# Minibinder variants against tellurite resistance protein TerB

Target, TerB from Actinomycetes: MRVTDDQVAALHSQLAGEPPEEHLQLFNKLDETDNVGYAALLAAGLFEAIQRRFAQEGRSADRREIVDFIATAREKDDEAPDTINPDVAERIILHALGQGTIADIDDKTVLAHQIILLAALVAQEHYTKAELEAFMSQIRADAEEMLE

Starting binder: MTKELGRRERRRAFVEASLEFPPFFFYFVNELGSPLAAARRLLRFDKEKEPDIYEAAKERFGR

Predicted complex (target, then binder):
Amino acid sequence: MRVTDDQVAALHSQLAGEPPEEHLQLFNKLDETDNVGYAALLAAGLFEAIQRRFAQEGRSADRREIVDFIATAREKDDEAPDTINPDVAERIILHALGQGTIADIDDKTVLAHQIILLAALVAQEHYTKAELEAFMSQIRADAEEMLE
Amino acid sequence: MTKELGRRERRRAFVEASLEFPPFFFYFVNELGSPLAAARRLLRFDKEKEPDIYEAAKERFGR
């Protein structure tokens, strides 16, 4: 199985903040592809964004930084305080950093938080267009390696 | 050539945990026009209470 160009384009448009009409066209193309590539791309993206934000070379992640990120993400979206469960978000981030488990969190909640947290992490990095393209290229490569 | 098996395994666990629900997320993106709104809607989705959405999403995106 592979990550398709359509899956990359759909996620890229979401993270770039493109207009709804462009999102809809790109997500509509996904009705003819299997979901494994998109899920892999999302997971790789979240892991890479978490590494870039919290896992600096030679240092363990600071839990205070994680808690501050979650609080900021919940404040910046009018509906995010009711959507982002802070315990779930922290556990997802810690799991990506090699700490703890998410096995007892239901799949729907995990997926929704992956989508929301990735968007928040990327938004806070303030990528240029070129930096976002590089991010997408990296996570596609990571996702394809994962699916080998 | 070198692989980080622990990191790869942790990423794969996210994928396996999430494979059921992407069709419903895609359905809600089309209905709401926003991936973030769709993620919020997904949290409220209940296939037993919303069987028409369950069937429509599976037919359109559940391959």
């Amino acid at each position: 199985m592979r990550v398709t160009d359509d899956q990359v384009a759909a996620l890229h448009s979401q993270l770039a903040g493109e207009p709804p009409e462009e999102h809809l066209q790109l997500f509509n193309k996904l009705d003819e592809t299997d979901n494994v590539g998109y899920a892999a791309l999302l997971a790789a993206g979240l892991f890479e964004a978490i590494q870039r934000r919290f896992a600096q070379e030679g240092r363990s992640a600071d839990r205070r930084e994680i808690v501050d990120f979650i609080a900021t993400a919940r404040e910046k979206d009018d509906e995010a305080p009711d959507t982002i469960n802070p315990d779930v978000a922290e556990r997802i981030i810690l799991h990506a950093l090699g700490q703890g488990t998410i096995a007892d969190i239901d799949d729907k909640t995990v997926l929704a938080h992956q989508i929301i947290l990735l968007a928040a992490l990327v938004a806070q990095e303030h990528y240029t267009k070129a930096e976002l393209e590089a991010f997408m290229s990296q996570i596609r490569a990571d996702a394809e390696e994962m699916l080998e | 050539m070198t692989k980080e098996l622990g990191r790869r395994e942790r990423r794969r666990a996210f994928v396996e945990a999430s494979l059921e629900f992407p069709p419903f997320f895609f359905y809600f993106v089309n209905e709401l026009g926003s991936p973030l709104a769709a993620a919020r809607r997904l949290l409220r989705f209940d296939k037993e209470k919303e069987p028409d959405i369950y069937e429509a999403a599976k037919e359109r995106f559940g391959r």

All structures and outcomes here were computed rather than measured, by comparing predicted complexes.

## The face of helix 2

The first variant was R40->V + L42->S + R60->K. Binder R40 had formed salt bridges with target D77 and E79, binder L42 had rested on target K108 and L111, and binder R60, in helix 3, had hydrogen-bonded to target N28. Computed binding fell sharply, so the starting sequence remained the working design. The variant could not be placed reliably on the target. Lost charge pairing and lost hydrophobic cover were both plausible causes.

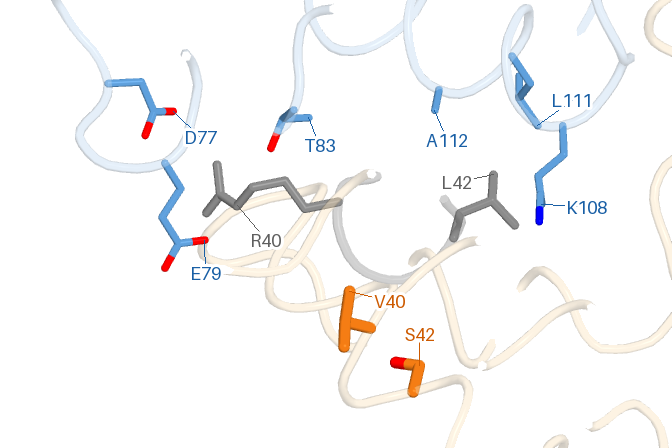
R40->V and L42->S laid onto the earlier pose near target D77, E79, K108 and L111, with old side chains gray, new ones orange and target residues blue. Only one of the repeated predictions is pictured each time, with dashes for its possible hydrogen bonds; the text counts only contacts that most of the models share.

P35->I replaced a helix 2 proline that lay against target Q14, H23 and F27. This variant was expected to be a weaker binder. Its position was uncertain, but the compact proline ring may have suited the site better than a branched side chain.

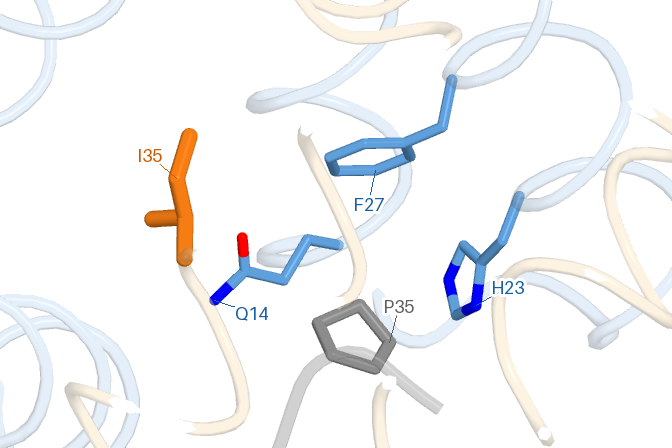
P35->I laid onto the earlier pose beside target Q14, H23 and F27.

## Position 14 and the surfaces of helices 1 and 2

In helix 1, F14->L changed a ring surrounded by target A43, F47, I92, H95, I102 and Q114. Computed binding went up, and the variant became the working design. Leucine kept target H95, I102 and Q114 as neighbors, and its backbone formed a hydrogen bond to Q114. A smaller hydrophobic side chain probably let the helix settle more comfortably.

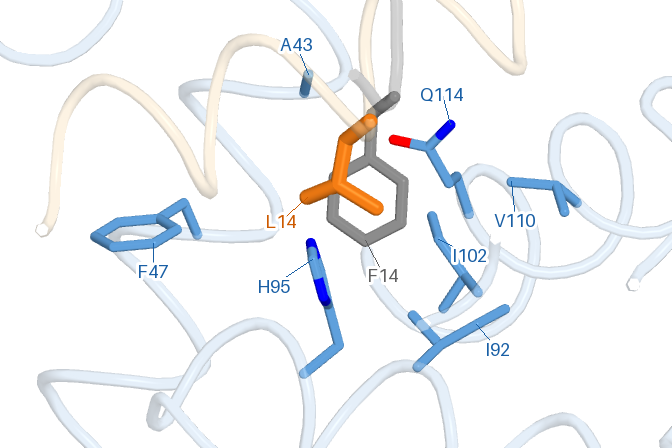
F14->L among target A43, F47, I92, H95, I102 and Q114.

L43->H altered a helix 2 leucine that touched target T83, T109 and A112. The result was expected to be a much weaker binder than the working design. Histidine kept those contacts and added a hydrogen bond to the target T83 backbone, so its own contacts did not explain the drop. Partly burying a polar ring may have cost more than that bond returned.

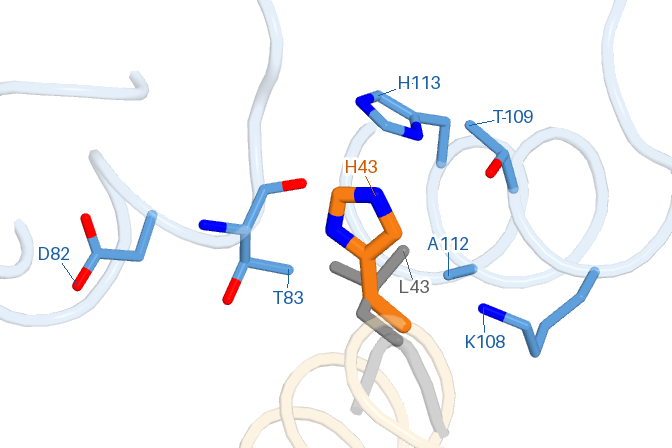
L43->H beside target T83, K108, T109 and A112.

R7->K + R10->L + V29->P changed three helix 1 residues. Both arginines had touched target F47, the second also reaching target H95 and G98, while the valine had leaned on target F27. Computed binding dropped steeply, and no dependable complex emerged. Proline lacks the backbone NH that a helix uses for hydrogen bonding, making V29->P a suspect, though it was not tested alone.

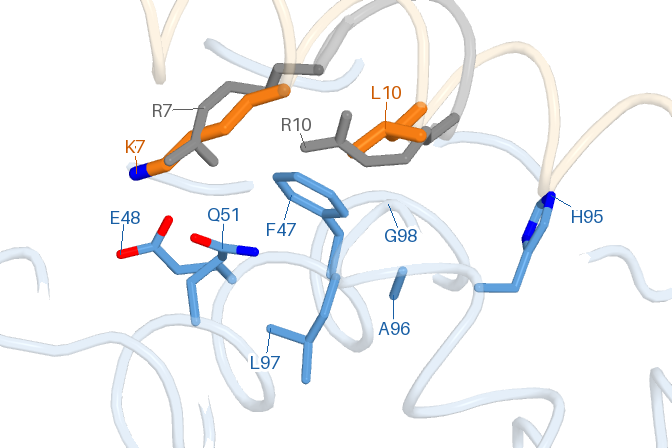
R10->L and R7->K near target F47, Q51, H95 and G98.

The next variant was L14->M + A39->M + R63->D. Binder L14 had sat against target H95, I102 and Q114, and binder A39 against target A112, I115 and I116; the terminal arginine had no consistent partner. A far weaker binder was predicted, with no trustworthy placement. Methionine may have been too large for the space that alanine filled, but the mutations could not be separated.

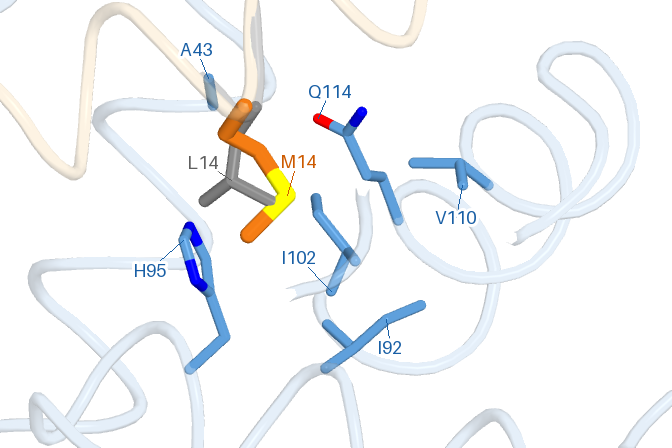
L14->M among target A43, I92, H95, I102 and Q114.

L42->E put an acid in place of the binder leucine lying on target K108 and L111. Computed binding went down a long way, and the bound arrangement became uncertain. The nearby lysine might have offered a salt bridge, but the site apparently needed nonpolar cover for that lysine's carbon chain and for target L111.

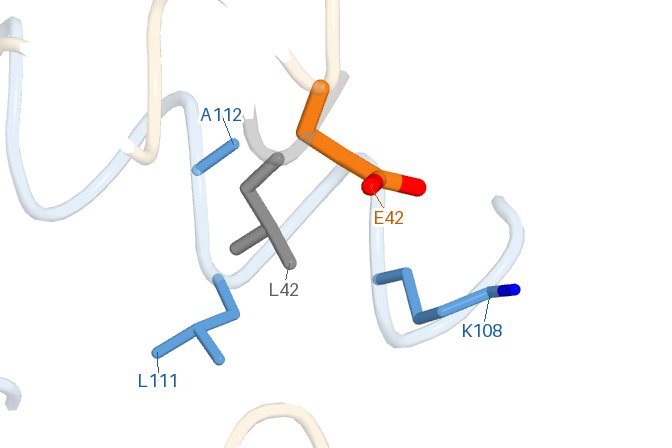
L42->E next to target K108, L111 and A112.

L14->D exchanged the leucine facing target H95, I102 and Q114 for aspartate. The variant was expected to bind more weakly. Aspartate hydrogen-bonded to target H95 but gave up the leucine's packing, which suggested that one polar bond could not pay for a charge in a largely hydrophobic pocket.

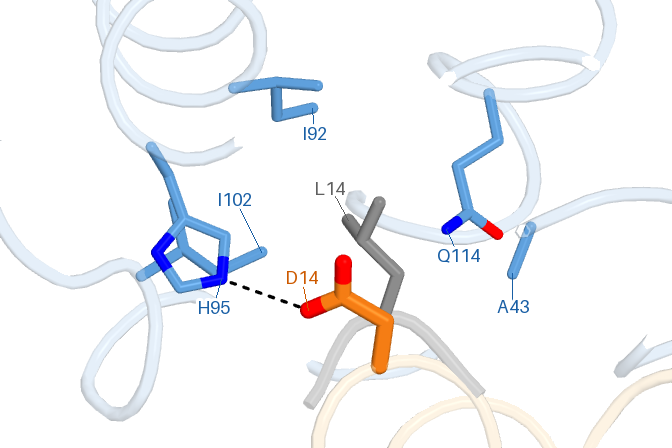
L14->D near target H95, I102 and Q114.

## Helix 1 around position 22

P22->L replaced a proline within helix 1 that touched target N35 and L111. Computed binding rose sharply, and the mutation joined L14 in the working design. Leucine kept both partners and also reached target Y38 and A39. It likely filled space that proline had left empty, and may have made the helix more regular too.

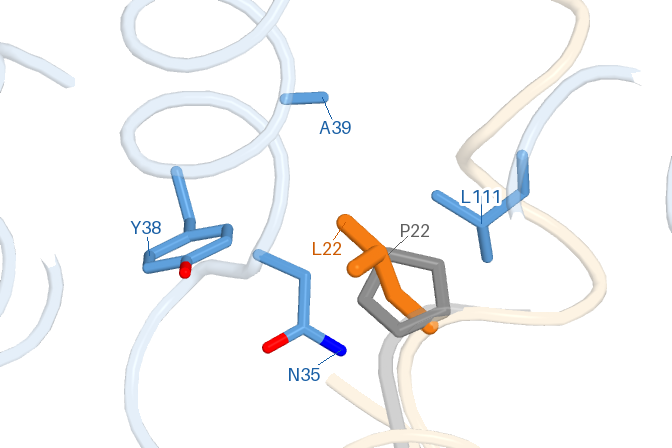
P22->L among target N35, Y38, A39 and L111.

A17->S + L22->A + F26->Y followed. The alanine had touched target V110, the leucine target N35, Y38, A39 and L111, and the phenylalanine target F27, L30, N35 and Y38. Computed binding went down. Serine and tyrosine retained the old partners, whereas binder A22 reached only target N35. Emptying that pocket was the likeliest cause, although helix 3 also lost contacts.

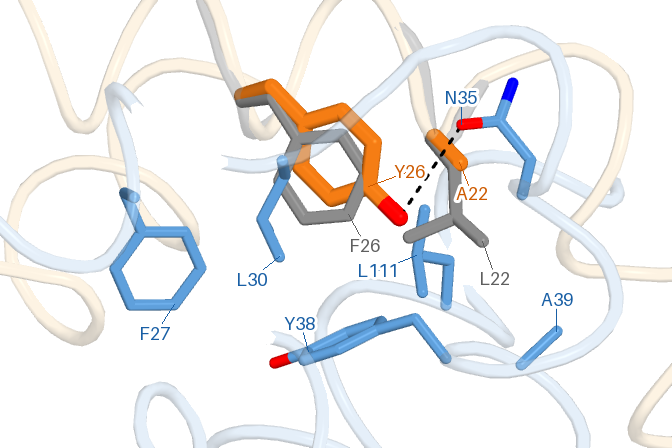
F26->Y and L22->A near target F27, L30, N35, Y38 and L111.

L22->W + V29->G + R63->S changed the same leucine, the valine on target F27, and an arginine that now rested on target E32. This combination was expected to be a much weaker binder. Tryptophan kept the leucine's partners and added target L42, while glycine and serine only grazed the target. Crowding by the large ring, or lost packing and helix stability from glycine, could have been responsible.

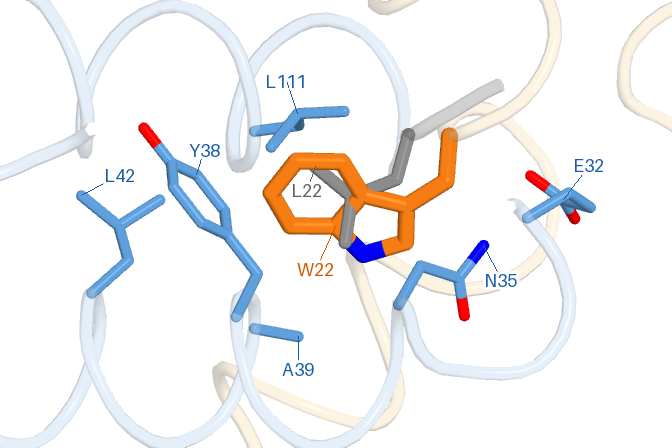
L22->W among target N35, Y38, A39, L42 and L111.

## Helix 3 and the charged contacts

F61->L acted on a helix 3 residue that lay against target L30 and D31, with its backbone hydrogen-bonded to target N35. Computed binding declined. Leucine found no lasting contact, and the salt bridge between binder R60 and target D31 disappeared. The aromatic ring probably helped hold this end of the binder in place.

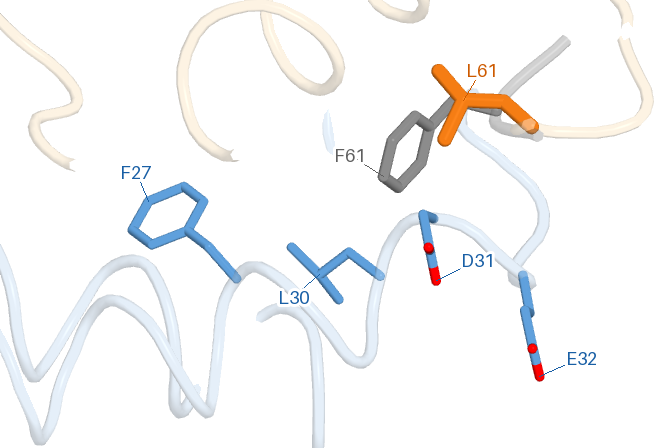
F61->L near target F27, L30, D31 and E32.

L14->F + E20->L + R60->P spanned two helices. The leucine had touched target A43, F47, I102 and Q114, the glutamate had sat near the like-charged target D107, and the arginine had bonded to target N28 and D31. There was a large fall in computed binding. Phenylalanine lost the bond to target Q114, binder L20 only brushed target D107, and proline had no stable partner. Restoring the less favored ring and putting proline in helix 3 plausibly outweighed any relief of repulsion.

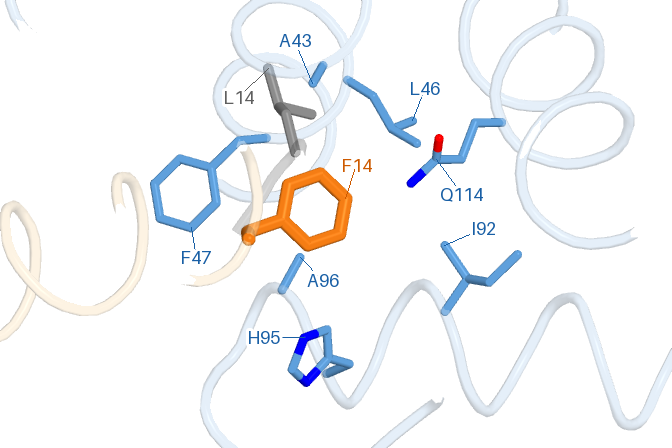
L14->F near target A43, L46, F47, I92 and H95, with the old binder laid onto the new pose.

R40->H changed the helix 2 arginine that paired with target D77 and touched target E79 and T83. Computed binding held about level, and the working design kept arginine. Histidine hydrogen-bonded to target D77 and the D82 backbone, while contacting target E79 and I116. These interactions seemed able to stand in for the salt bridge.

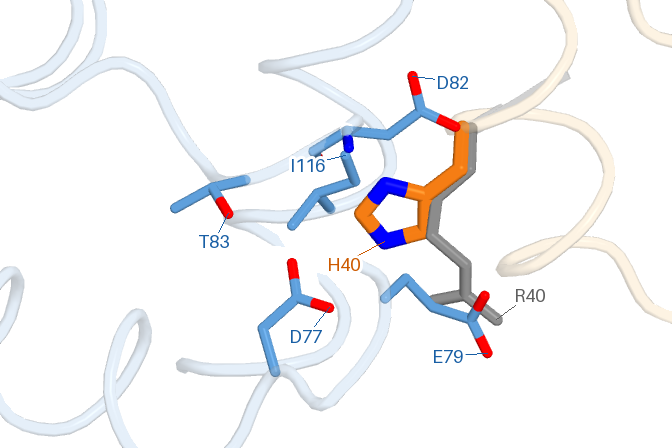
R40->H beside target D77, E79, D82, T83 and I116.

F61->Y added a hydroxyl to the ring on target L30 and D31. The variant was expected to bind about as well and was not carried forward. Tyrosine retained the contact with target D31 and the backbone bond to target N35. Set beside the leucine result, this suggested that the aromatic ring was the useful feature.

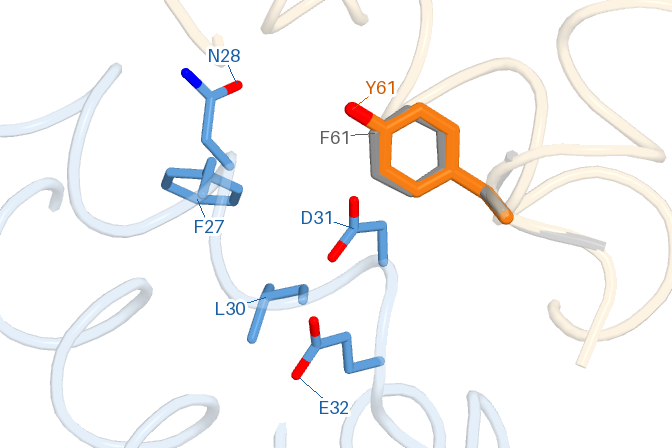
F61->Y near target N28, L30, D31 and E32.

## The edges of the interface

In E4->F + F24->V + N30->Q, only the asparagine had had a regular partner, target L24. Computed binding went up, and all three mutations entered the working design. Glutamine still touched target L24, and the other two positions still made no sustained contact. Elsewhere, binder L43 gained target H113 and binder F45 settled against target K108. The contacts did not clearly explain the gain, and no single mutation could be credited.

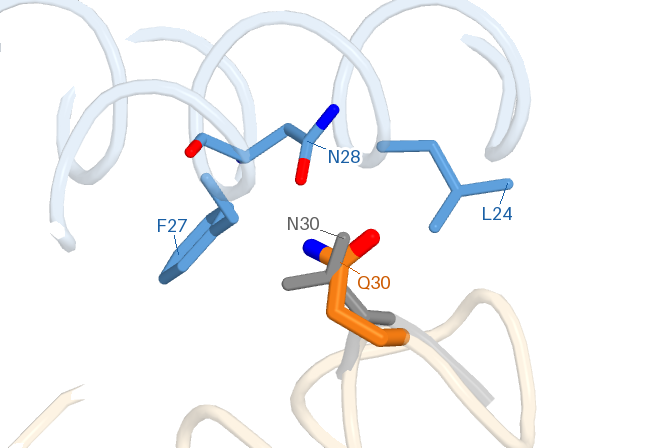
N30->Q beside target L24, F27 and N28.

R7->K swapped a helix 1 arginine that only skimmed target F47 for another positive residue. Computed binding was essentially unchanged, so arginine stayed. Lysine lay more fully against target F47, but that contact appeared to matter little.

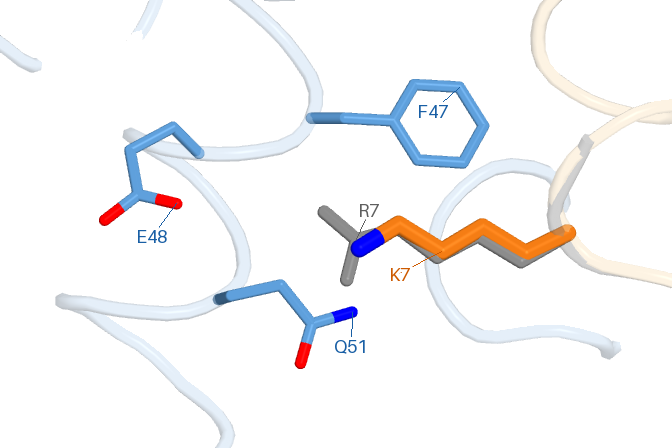
R7->K near target F47, E48 and Q51.

R10->A shortened an arginine that touched target F47, H95 and G98 and hydrogen-bonded to the H95 backbone. Neither a stronger nor a weaker binder was predicted, and the mutation was not kept. Alanine still touched target H95 and bonded to it through its own backbone, so the long side chain seemed dispensable.

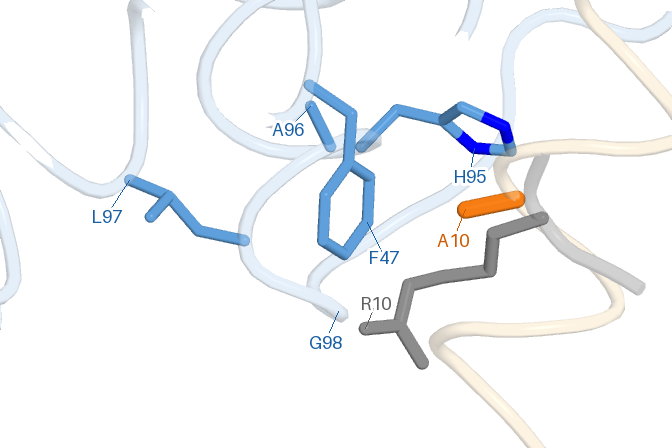
R10->A near target F47, H95 and G98.

P23->F + F45->I + R60->Y changed a proline in light contact with target N35, a loop phenylalanine on target K108, and the arginine bonded to target N28 and D31. Computed binding fell heavily. Binder F23 found no regular partner, binder I45 touched target K108 without the earlier backbone hydrogen bond, and binder Y60 scarcely reached target N28. The lost polar bonds may have contributed, but the cause was not isolated.

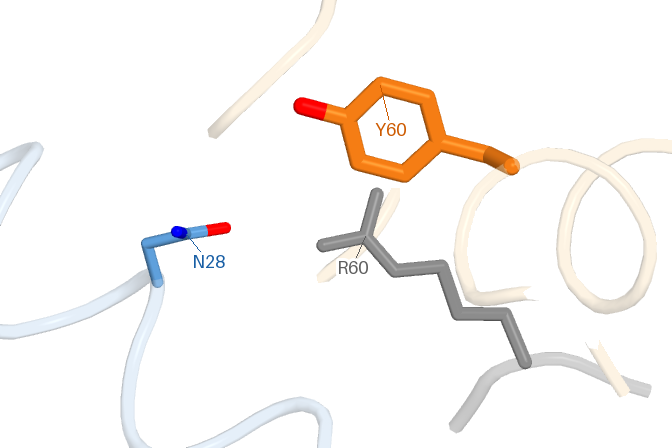
R60->Y beside target N28, with the old binder laid onto the new pose.

## The whole interface

The best design overall carried E4->F + F14->L + P22->L + F24->V + N30->Q and was expected to be a much stronger binder than the start.

Final binder: MTKFLGRRERRRALVEASLEFLPVFFYFVQELGSPLAAARRLLRFDKEKEPDIYEAAKERFGR

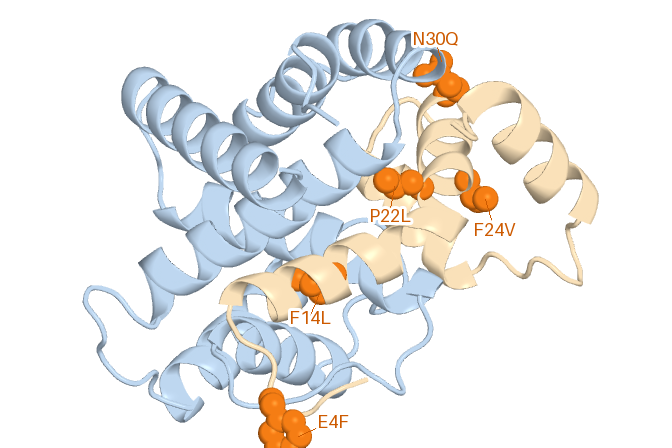
The final complex, with the target pale blue, the binder pale orange and side chains that differ from the start as orange spheres.

The predictions favored a hydrophobic face with well-matched side chain sizes. On helix 1, that meant leucine at position 22, against target Y38, A39 and L111, and leucine at 14, by target H95 and Q114. On helix 2, they favored proline at 35 and leucines at 42 and 43, while position 40 accepted arginine or histidine as a partner for target D77. Helix 3 did best with an aromatic ring at 61. Binder V29, A39 and R60 looked worth keeping, although they were changed only in combinations. Position 7 tolerated lysine, and position 10 alanine.

The predictions disfavored acids at binder positions 14 and 42, histidine at 43, isoleucine at 35 and leucine at 61. With less certainty, they also argued against very small or very large side chains at 22, and against new prolines or glycines within the helices.